Our target was a tetratricopeptide repeat protein from Streptomyces, possibly a single domain of it. The site lay along a row of stacked helices, where acidic and polar side chains were interspersed with hydrophobic ones.

Here is the target sequence: TLVSRNNLAGAYQATGDLNRAIPLYEATLARCEQTLGPTHANTLVTRDNLAGAYEAAGDLDRAVALYEATLARCEQTLGPTHPDTLVTRDNLAGAYEAAGDLDRAVALYEATLARCEQTLGPTHPDTLTSRTILAHVQAAAQISTAIADALTEANRQPPS

And here is the nanobody we started from: DVQLVESGGGLVQPGGSLRLSCAASESIFRVRFMAWYRQGPGEQRELVAVILNSGTAIYADSVKGRFTISRDNAKNMVYLLMSNLRPEDTAVYYCNRFQKGPWGQGTQVTVSS

Co-folded model of the target and the binder:
């Protein structure tokens, strides 16, 4: 079944066998799109899983593109606060972080925290966790900026 | 939904150590954030530590240097190694996914002098 194929690809990915996981996810996704349609929950989950497999394989361009397309679809069909939409948003933020696009990652985590604070309140466990994640990514962004500035300065300095 | 079963709690003296385990009923490799939370008597749940699927760990200030979170995606396990335990660490400890899921029953950690 399509569910069984997705689960098998997940098992391969969990053990690090991306050479088997990715083609199986790709084939399963194609069938999900044809038989269930592009907005079906199982189709969206399979898209998210494939993007995660691309990310694990270091194919960050494909991971980001697929997460972006999937997030847009989730927001339109499920809404911006649906649990599946929130998961894909966090995954996209993580993919931006892995790709070194820390400004975009921070922006997404800022939006997540604001929503958690507004809908769940400041002391909710998810709000506390969201705040901790944002602080982590902000610290990483500050370090990355400092490194980029240092490299730019080194490239401008005359040879010693 | 994914069921999470916490274990490894117990009664320990100050300065002692415990290792908590969290067994997931389904694969957790695609869950970007797994976390340990704790809830003391009459208190709200608070975050203890978060671990990303990459292995990167983030800790609450109160446990930095004493606790270590880890995960084994192939075995669907999350762990919390607690060292140098203090009475204020007494709580029910819960494992859960960020933004999700029913809470398990937790595992009681009691640190008494």
């Amino acid at each position: 079944t399509l569910v069984s194929r997705n689960n098998l690809a997940g098992a391969y990915q969990a053990t690090g066998d991306l050479n088997r996981a990715i083609p199986l996810y790709e084939a399963t996704l194609a069938r999900c799109e044809q038989t269930l349609g592009p907005t079906h929950a199982n189709t969206l989950v399979t898209r998210d899983n494939l993007a995660g497999a691309y990310e694990a394989a270091g194919d960050l361009d494909r991971a980001v593109a697929l997460y972006e397309a999937t997030l847009a679809r989730c927001e339109q069909t499920l809404g911006p606060t649906h649990p599946d939409t929130l998961v894909t948003r966090d995954n996209l933020a993580g993919a931006y972080e892995a790709a070194g696009d820390l400004d975009r990652a921070v922006a997404l985590y800022e939006a997540t925290l604001a929503r958690c604070e507004q809908t769940l309140g400041p002391t909710h466990p998810d709000t506390l966790t969201s705040r901790t994640i944002l602080a982590h990514v902000q610290a990483a962004a500050q370090i990355s900026t400092a490194i980029a500035d240092a490299l730019t300065e080194a490239n401008r300095q005359p040879p010693s | 939904d994914v069921q999470l079963v916490e274990s490894g709690g117990g009664l320990v003296q100050p300065g002692g150590s415990l290792r908590l385990s969290c067994a997931a009923s389904e694969s957790i490799f695609r869950v970007r954030f797994m976390a340990w939370y704790r809830q003391g008597p009459g208190e709200q749940r608070e975050l203890v530590a978060v671990i990303l699927n990459s292995g990167t760990a983030i800790y609450a200030d109160s446990v930095k240097g004493r606790f270590t979170i880890s995960r084994d995606n192939a075995k669907n396990m999350v762990y919390l190694l607690m060292s140098n335990l203090r009475p204020e660490d007494t709580a029910v400890y819960y494992c859960n996914r960020f933004q999700k899921g029913p809470w398990g029953q937790g595992t009681q950690v009691t640190v008494s002098s």

Numbering runs sequentially along each chain, without an antibody scheme. Every structure and binding effect I describe was predicted by computation, not measured. Each mutant was compared with the best design up to that point, which I'll call the template. Mutations always refer to the nanobody.

We began with Phe29Tyr/Gln99Ile, which was predicted to be neutral. In CDR1, tyrosine still leaned on the target's Gln13 and Ala14 but left Gly10. In CDR3, isoleucine gave up a hydrogen bond to the target's Asp90, while keeping contact with Leu86 and a backbone hydrogen bond to Asp126. The template stayed.

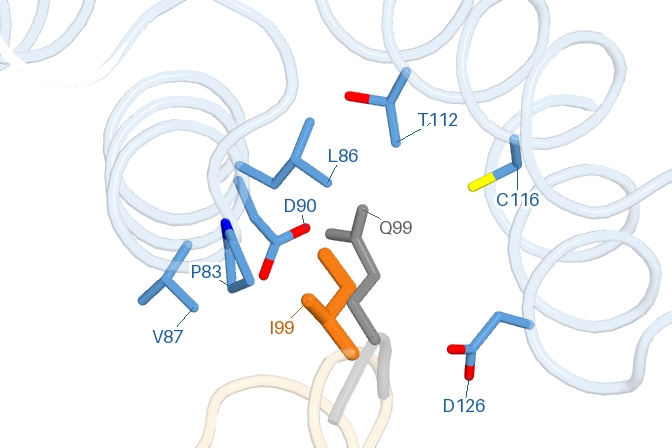
Gln99Ile, with the old side chain gray, the new one orange, and target residues including Leu86, Asp90 and Asp126 blue. Only one of the repeated predictions is pictured each time, with dashes for its possible hydrogen bonds; the description keeps to bonds found in a majority of the models.

For Phe29His/Ile58His, the predicted effect was negative. His29 traded the target's Gln13 and Ala14 for a hydrogen bond to Tyr25. In CDR2, His58 left the target's Thr132, met Ile133 and hydrogen-bonded to His136. Meanwhile, the binder's Phe98 lost touch with Asp90 and Ile133. Perhaps the new bonds did not repay the lost packing, but neither mutation could be singled out.

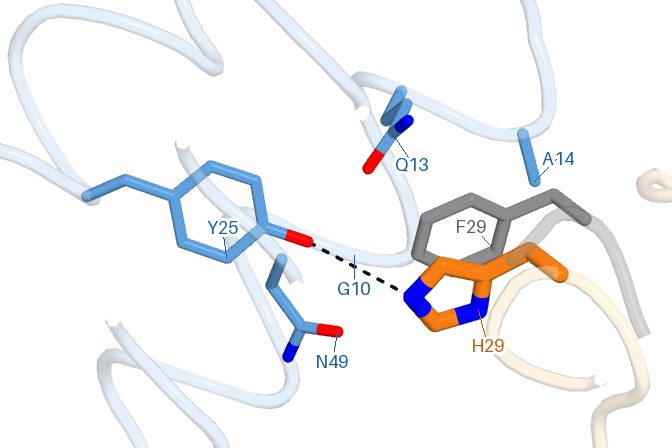
Phe29His with the target's Gly10, Gln13, Ala14 and Tyr25.

Arg32Ser was predicted to be strongly deleterious. This CDR1 arginine had made a salt bridge with the target's Glu55, hydrogen-bonded to Asn91 and rested against Gly94. With serine, the complex could not be modelled reliably. A short, uncharged side chain presumably could not replace that anchor.

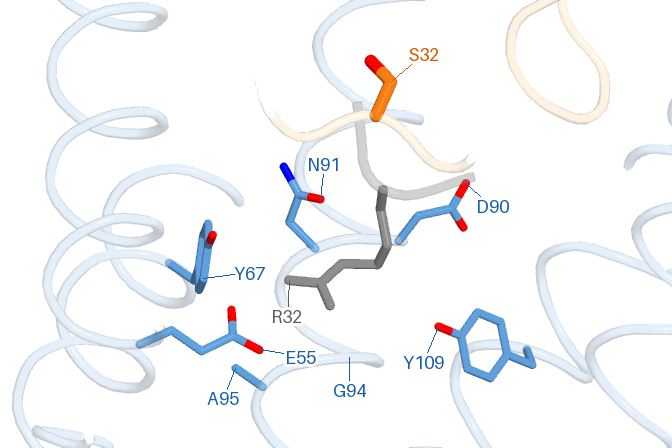
Arg32Ser laid onto the earlier design's pose, with the target's Glu55, Asn91 and Gly94.

Phe98His/Gln99Phe, in CDR3, had a positive predicted effect. Phe98 had sat among largely polar target residues, and histidine now hydrogen-bonded to Asp90, Ser130 and the Asp126 backbone, though it lost Thr112 and Ile133. Phe99 gave up glutamine's bond to Asp90 but spread across the target's Leu86, Val87, Asp90, Thr112, Cys116 and Asp126. Together, the two seemed to match the polar and hydrophobic patches better. This became the template.

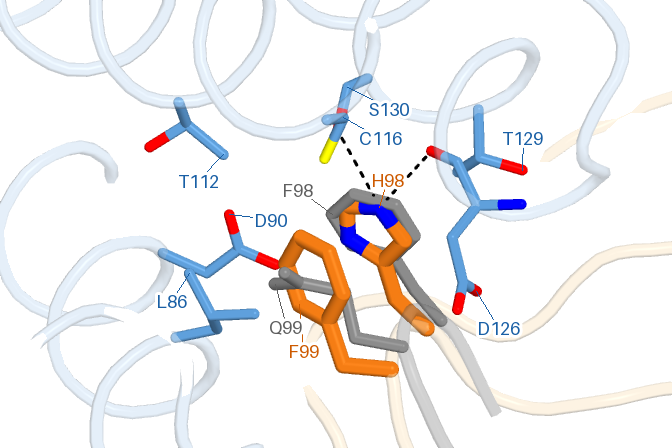
Phe98His/Gln99Phe with the target's Leu86, Asp90, Thr112, Cys116, Asp126 and Ser130.

With Arg97Asn, also in CDR3, the predicted effect was sharply negative. Both side chains only grazed the target's Asp126, so direct contacts did not explain it. Farther away, however, the binder's Arg32 abandoned Glu55 and Asn91 for the target's Glu97, and its Arg30 paired with Asp84. I would infer that Arg97 helped maintain the loop shapes or the docking orientation.

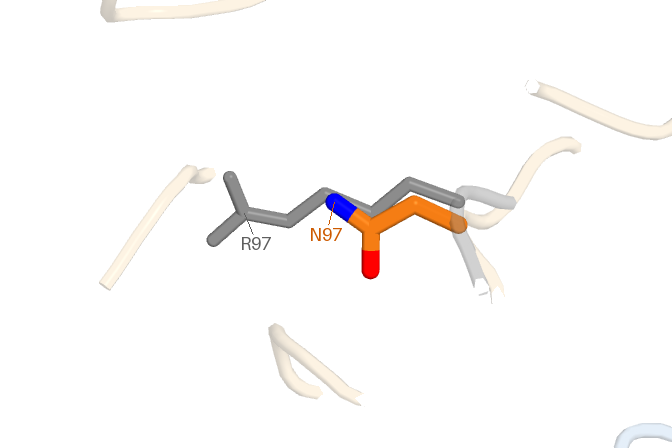
Arg97Asn, with no target residue close enough to be drawn.

Phe29Ser was predicted to be beneficial. In the current template, Phe29 no longer held any consistent contact with the target. Serine hydrogen-bonded to the backbone of the target's Gly10 and touched Ala14. Glycine leaves a helix backbone accessible, which probably suited a small hydroxyl side chain. We carried this mutation forward.

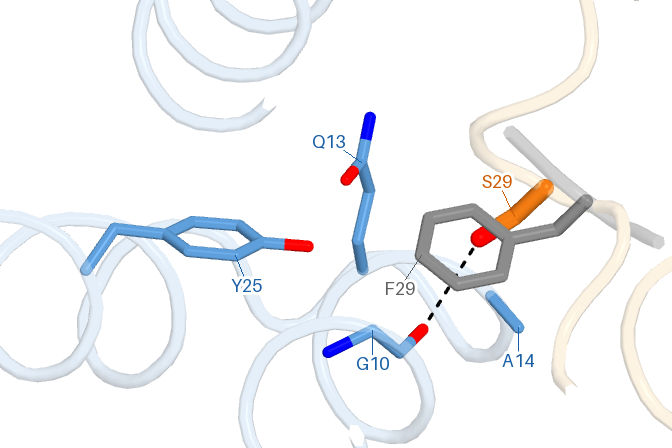
Phe29Ser with the target's Gly10, Gln13 and Ala14.

Next came Phe33Met/Phe99Ser, predicted to be severely deleterious. Phe33, in CDR1, had lain against the target's Asp90, Tyr109 and Ile133, while Phe99 had covered the patch around Leu86. The mutant had no dependable docked structure. Removing both rings probably cost too much buried surface, although their shares could not be separated.

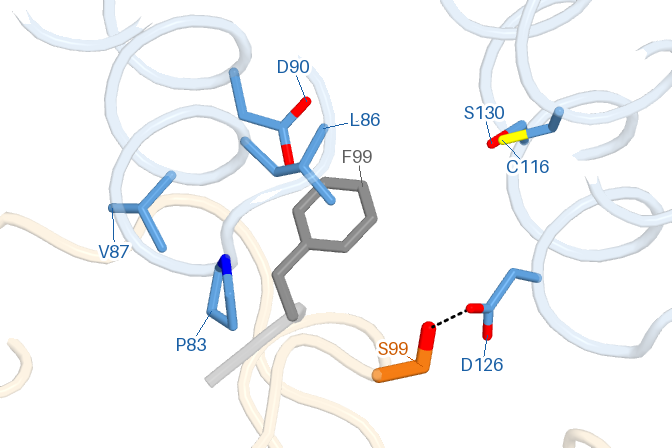
Phe99Ser with the target's Leu86, Val87, Asp90, Cys116 and Asp126.

The prediction for Val50Tyr, in CDR2, was negative. Valine had only brushed the target's Thr129 and Thr132, whereas tyrosine pressed on Thr132 and Ile133. But the binder's Leu47 came off Leu128, its Ile58 off Thr132, and its Phe99 off Asp90. The ring may have been too bulky, displacing other contacts as it made its own.

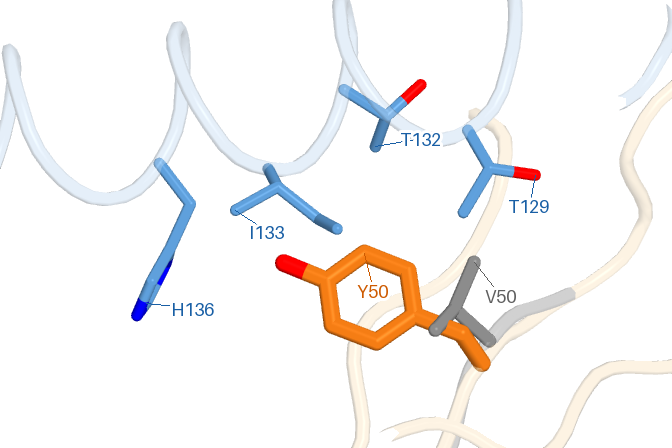
Val50Tyr with the target's Thr129, Thr132 and Ile133.

Val50Ile/Phe99Lys was predicted to be deleterious. Ile50 settled against the target's Thr129 and Thr132. Lys99 gained a salt bridge to Asp90 and a hydrogen bond to Ser130, but let go of Val87, Thr112 and Cys116. The binder's Lys100 also lost Val87. Burying a charge carries a cost in lost hydration, and the salt bridge may not have covered it.

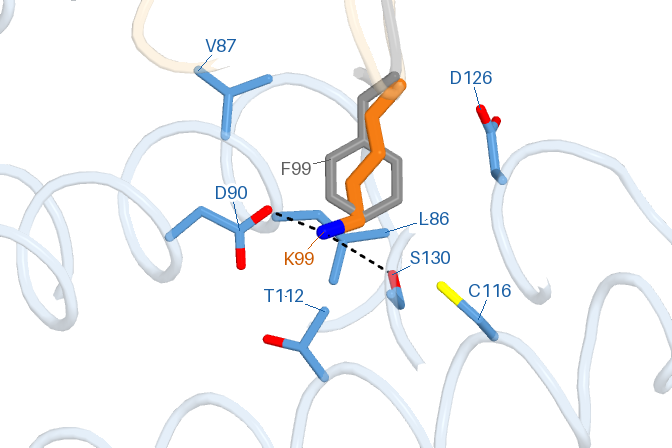
Phe99Lys with the target's Leu86, Val87, Asp90, Asp126 and Ser130.

Phe33Tyr came out neutral in the prediction. The ring stayed against the target's Asp90 and Ile133, while packing on Tyr109 gave way to a hydrogen bond. That looked like an even exchange, and Phe33 remained.

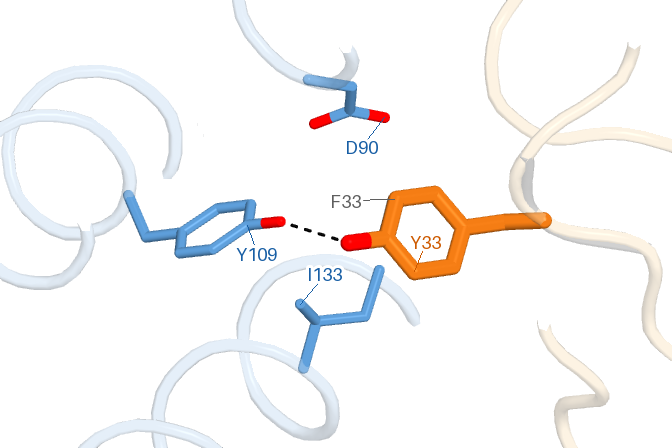
Phe33Tyr with the target's Asp90, Tyr109 and Ile133.

For Val50Ile/Phe99Leu, the predicted effect was negligible, so neither mutation was kept. Ile50 again met the target's Thr129 and Thr132. Leucine held Leu86, Val87 and Asp126, though not Asp90, Thr112 or Cys116. Notice that this mutant differed from the lysine one only at position 99, which suggested that a hydrophobic side chain suited that spot better than a positive charge.

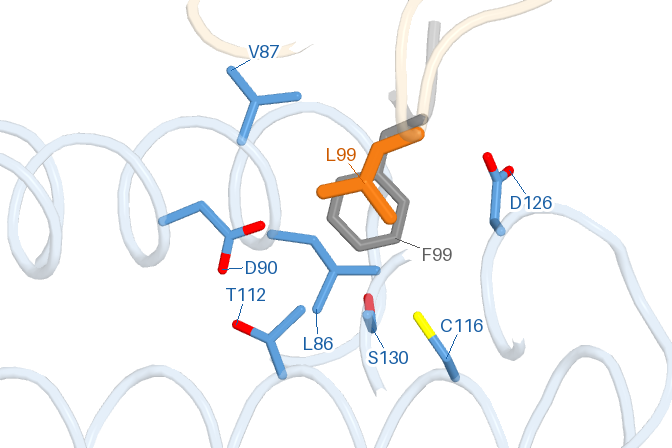
Phe99Leu with the target's Leu86, Val87, Thr112, Cys116 and Asp126.

Thr56Ser, in CDR2, was predicted to be neutral. Threonine had scarcely reached the target's His136, and serine made no lasting contact. There was apparently little to lose at this edge, and the template was unchanged.

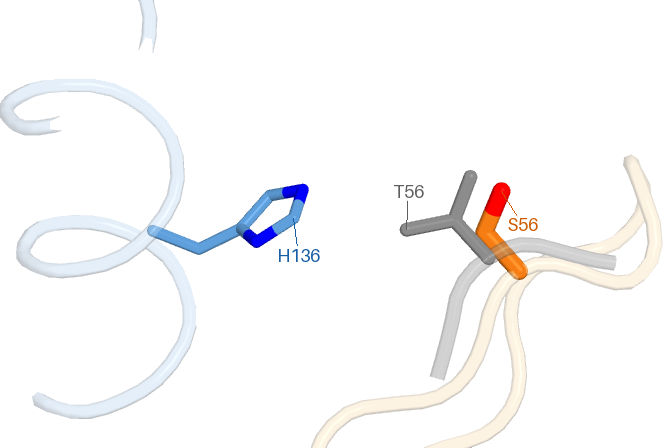
Thr56Ser with the target's His136.

Arg30Asn/Leu52Ser had a positive predicted effect. In CDR1, Arg30 had hydrogen-bonded to the backbone of the target's Asn6 and touched Asn49. Asparagine kept the Asn49 contact and hydrogen-bonded to its backbone, to Gln13 and to Tyr25. The binder's Ser27 also engaged Asn7, although its His98 lost bonds to Asp90 and the Asp126 backbone. Position 52, in CDR2, had no stable contact before or after. An amide, which both donates and accepts hydrogen bonds, plausibly suited this polar patch, but neither mutation was tested alone. Both joined the template.

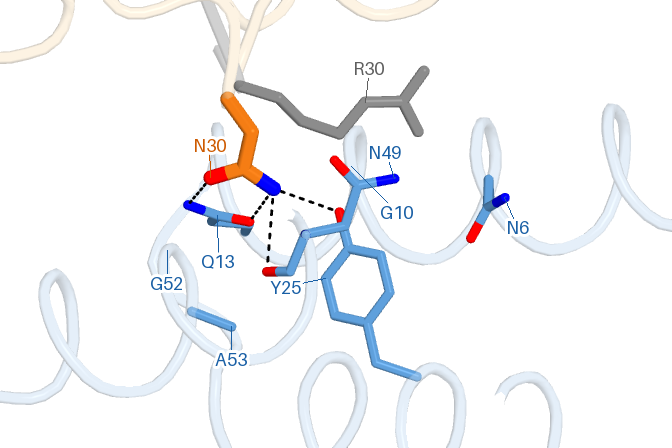
Arg30Asn with the target's Asn6, Gln13, Tyr25 and Asn49.

His98Arg was predicted to make little difference. Arginine lost histidine's hydrogen bond to the target's Asp126, kept the one to Ser130, formed a salt bridge with Asp90 and reached Ile133. Trading one acidic partner for another seemed to balance out, so histidine stayed.

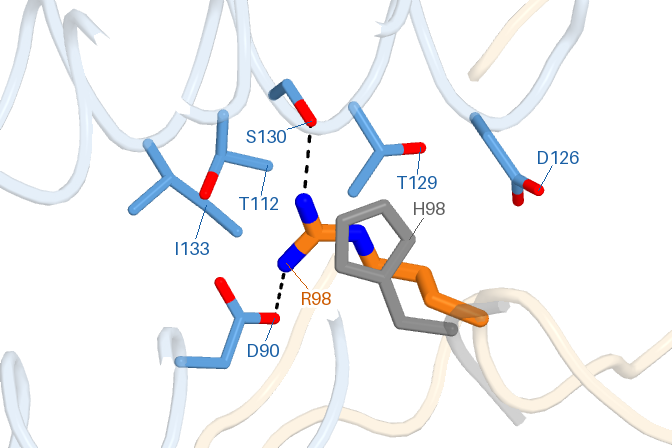
His98Arg with the target's Asp90, Asp126, Ser130 and Ile133.

For Asn30Gln, the predicted effect was neutral. The longer amide preserved the hydrogen bonds to the target's Gln13, Tyr25 and Asn49 backbone, and added packing on Tyr25. The amide group apparently mattered more than its reach, and Asn30 was retained.

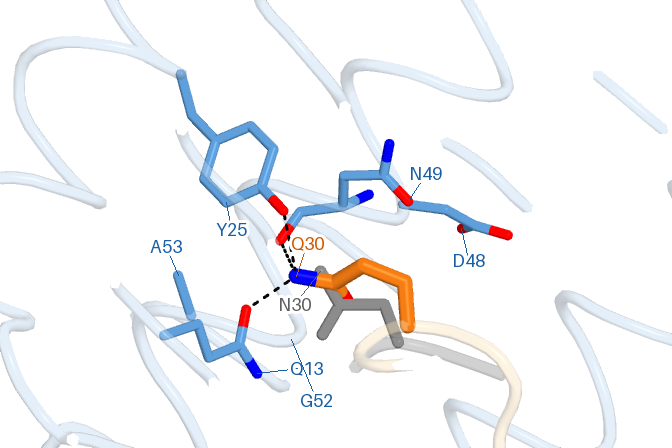
Asn30Gln with the target's Gln13, Tyr25 and Asn49.

The best design, then, carried Phe29Ser/Arg30Asn/Leu52Ser/Phe98His/Gln99Phe. It was predicted to be far better than the starting nanobody, and its interface was modelled with confidence.

Here is its sequence: DVQLVESGGGLVQPGGSLRLSCAASESISNVRFMAWYRQGPGEQRELVAVISNSGTAIYADSVKGRFTISRDNAKNMVYLLMSNLRPEDTAVYYCNRHFKGPWGQGTQVTVSS

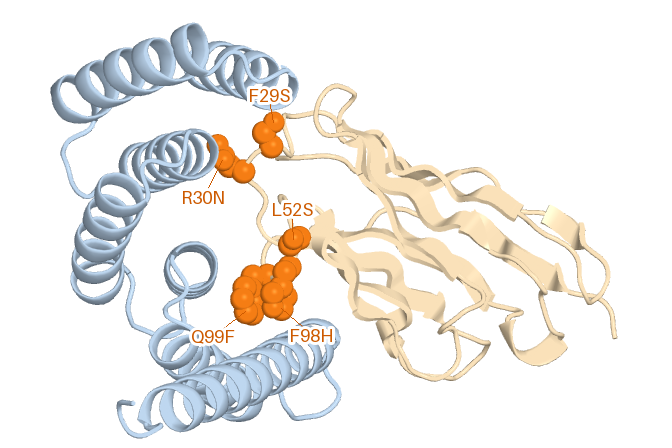
The whole final complex, with the target pale blue, the binder pale orange, and side chains that differ from the start as orange spheres.

So what did this target want from a binder? In CDR1, the predictions favored a small hydroxyl side chain at 29 beside the target's Gly10, an amide at 30 between Gln13, Tyr25 and Asn49, arginine at 32 for Glu55 and Asn91, and an aromatic ring at 33 against Ile133. In CDR3, they favored a hydrogen-bonding residue at 98, either histidine or arginine, and a sizeable hydrophobe at 99 over the target's Leu86 and Val87. Around these, the binder's Tyr37, Arg45 and Trp103 rested on Pro125, and its Leu47 and Ile58 on Thr132, although only position 58 was ever varied.

The predictions argued against shortening Arg32, putting a bulky ring at 50, placing lysine at 99, or removing the rings at 33 and 99 together. And they favored keeping Arg97, even though it hardly met the target at all.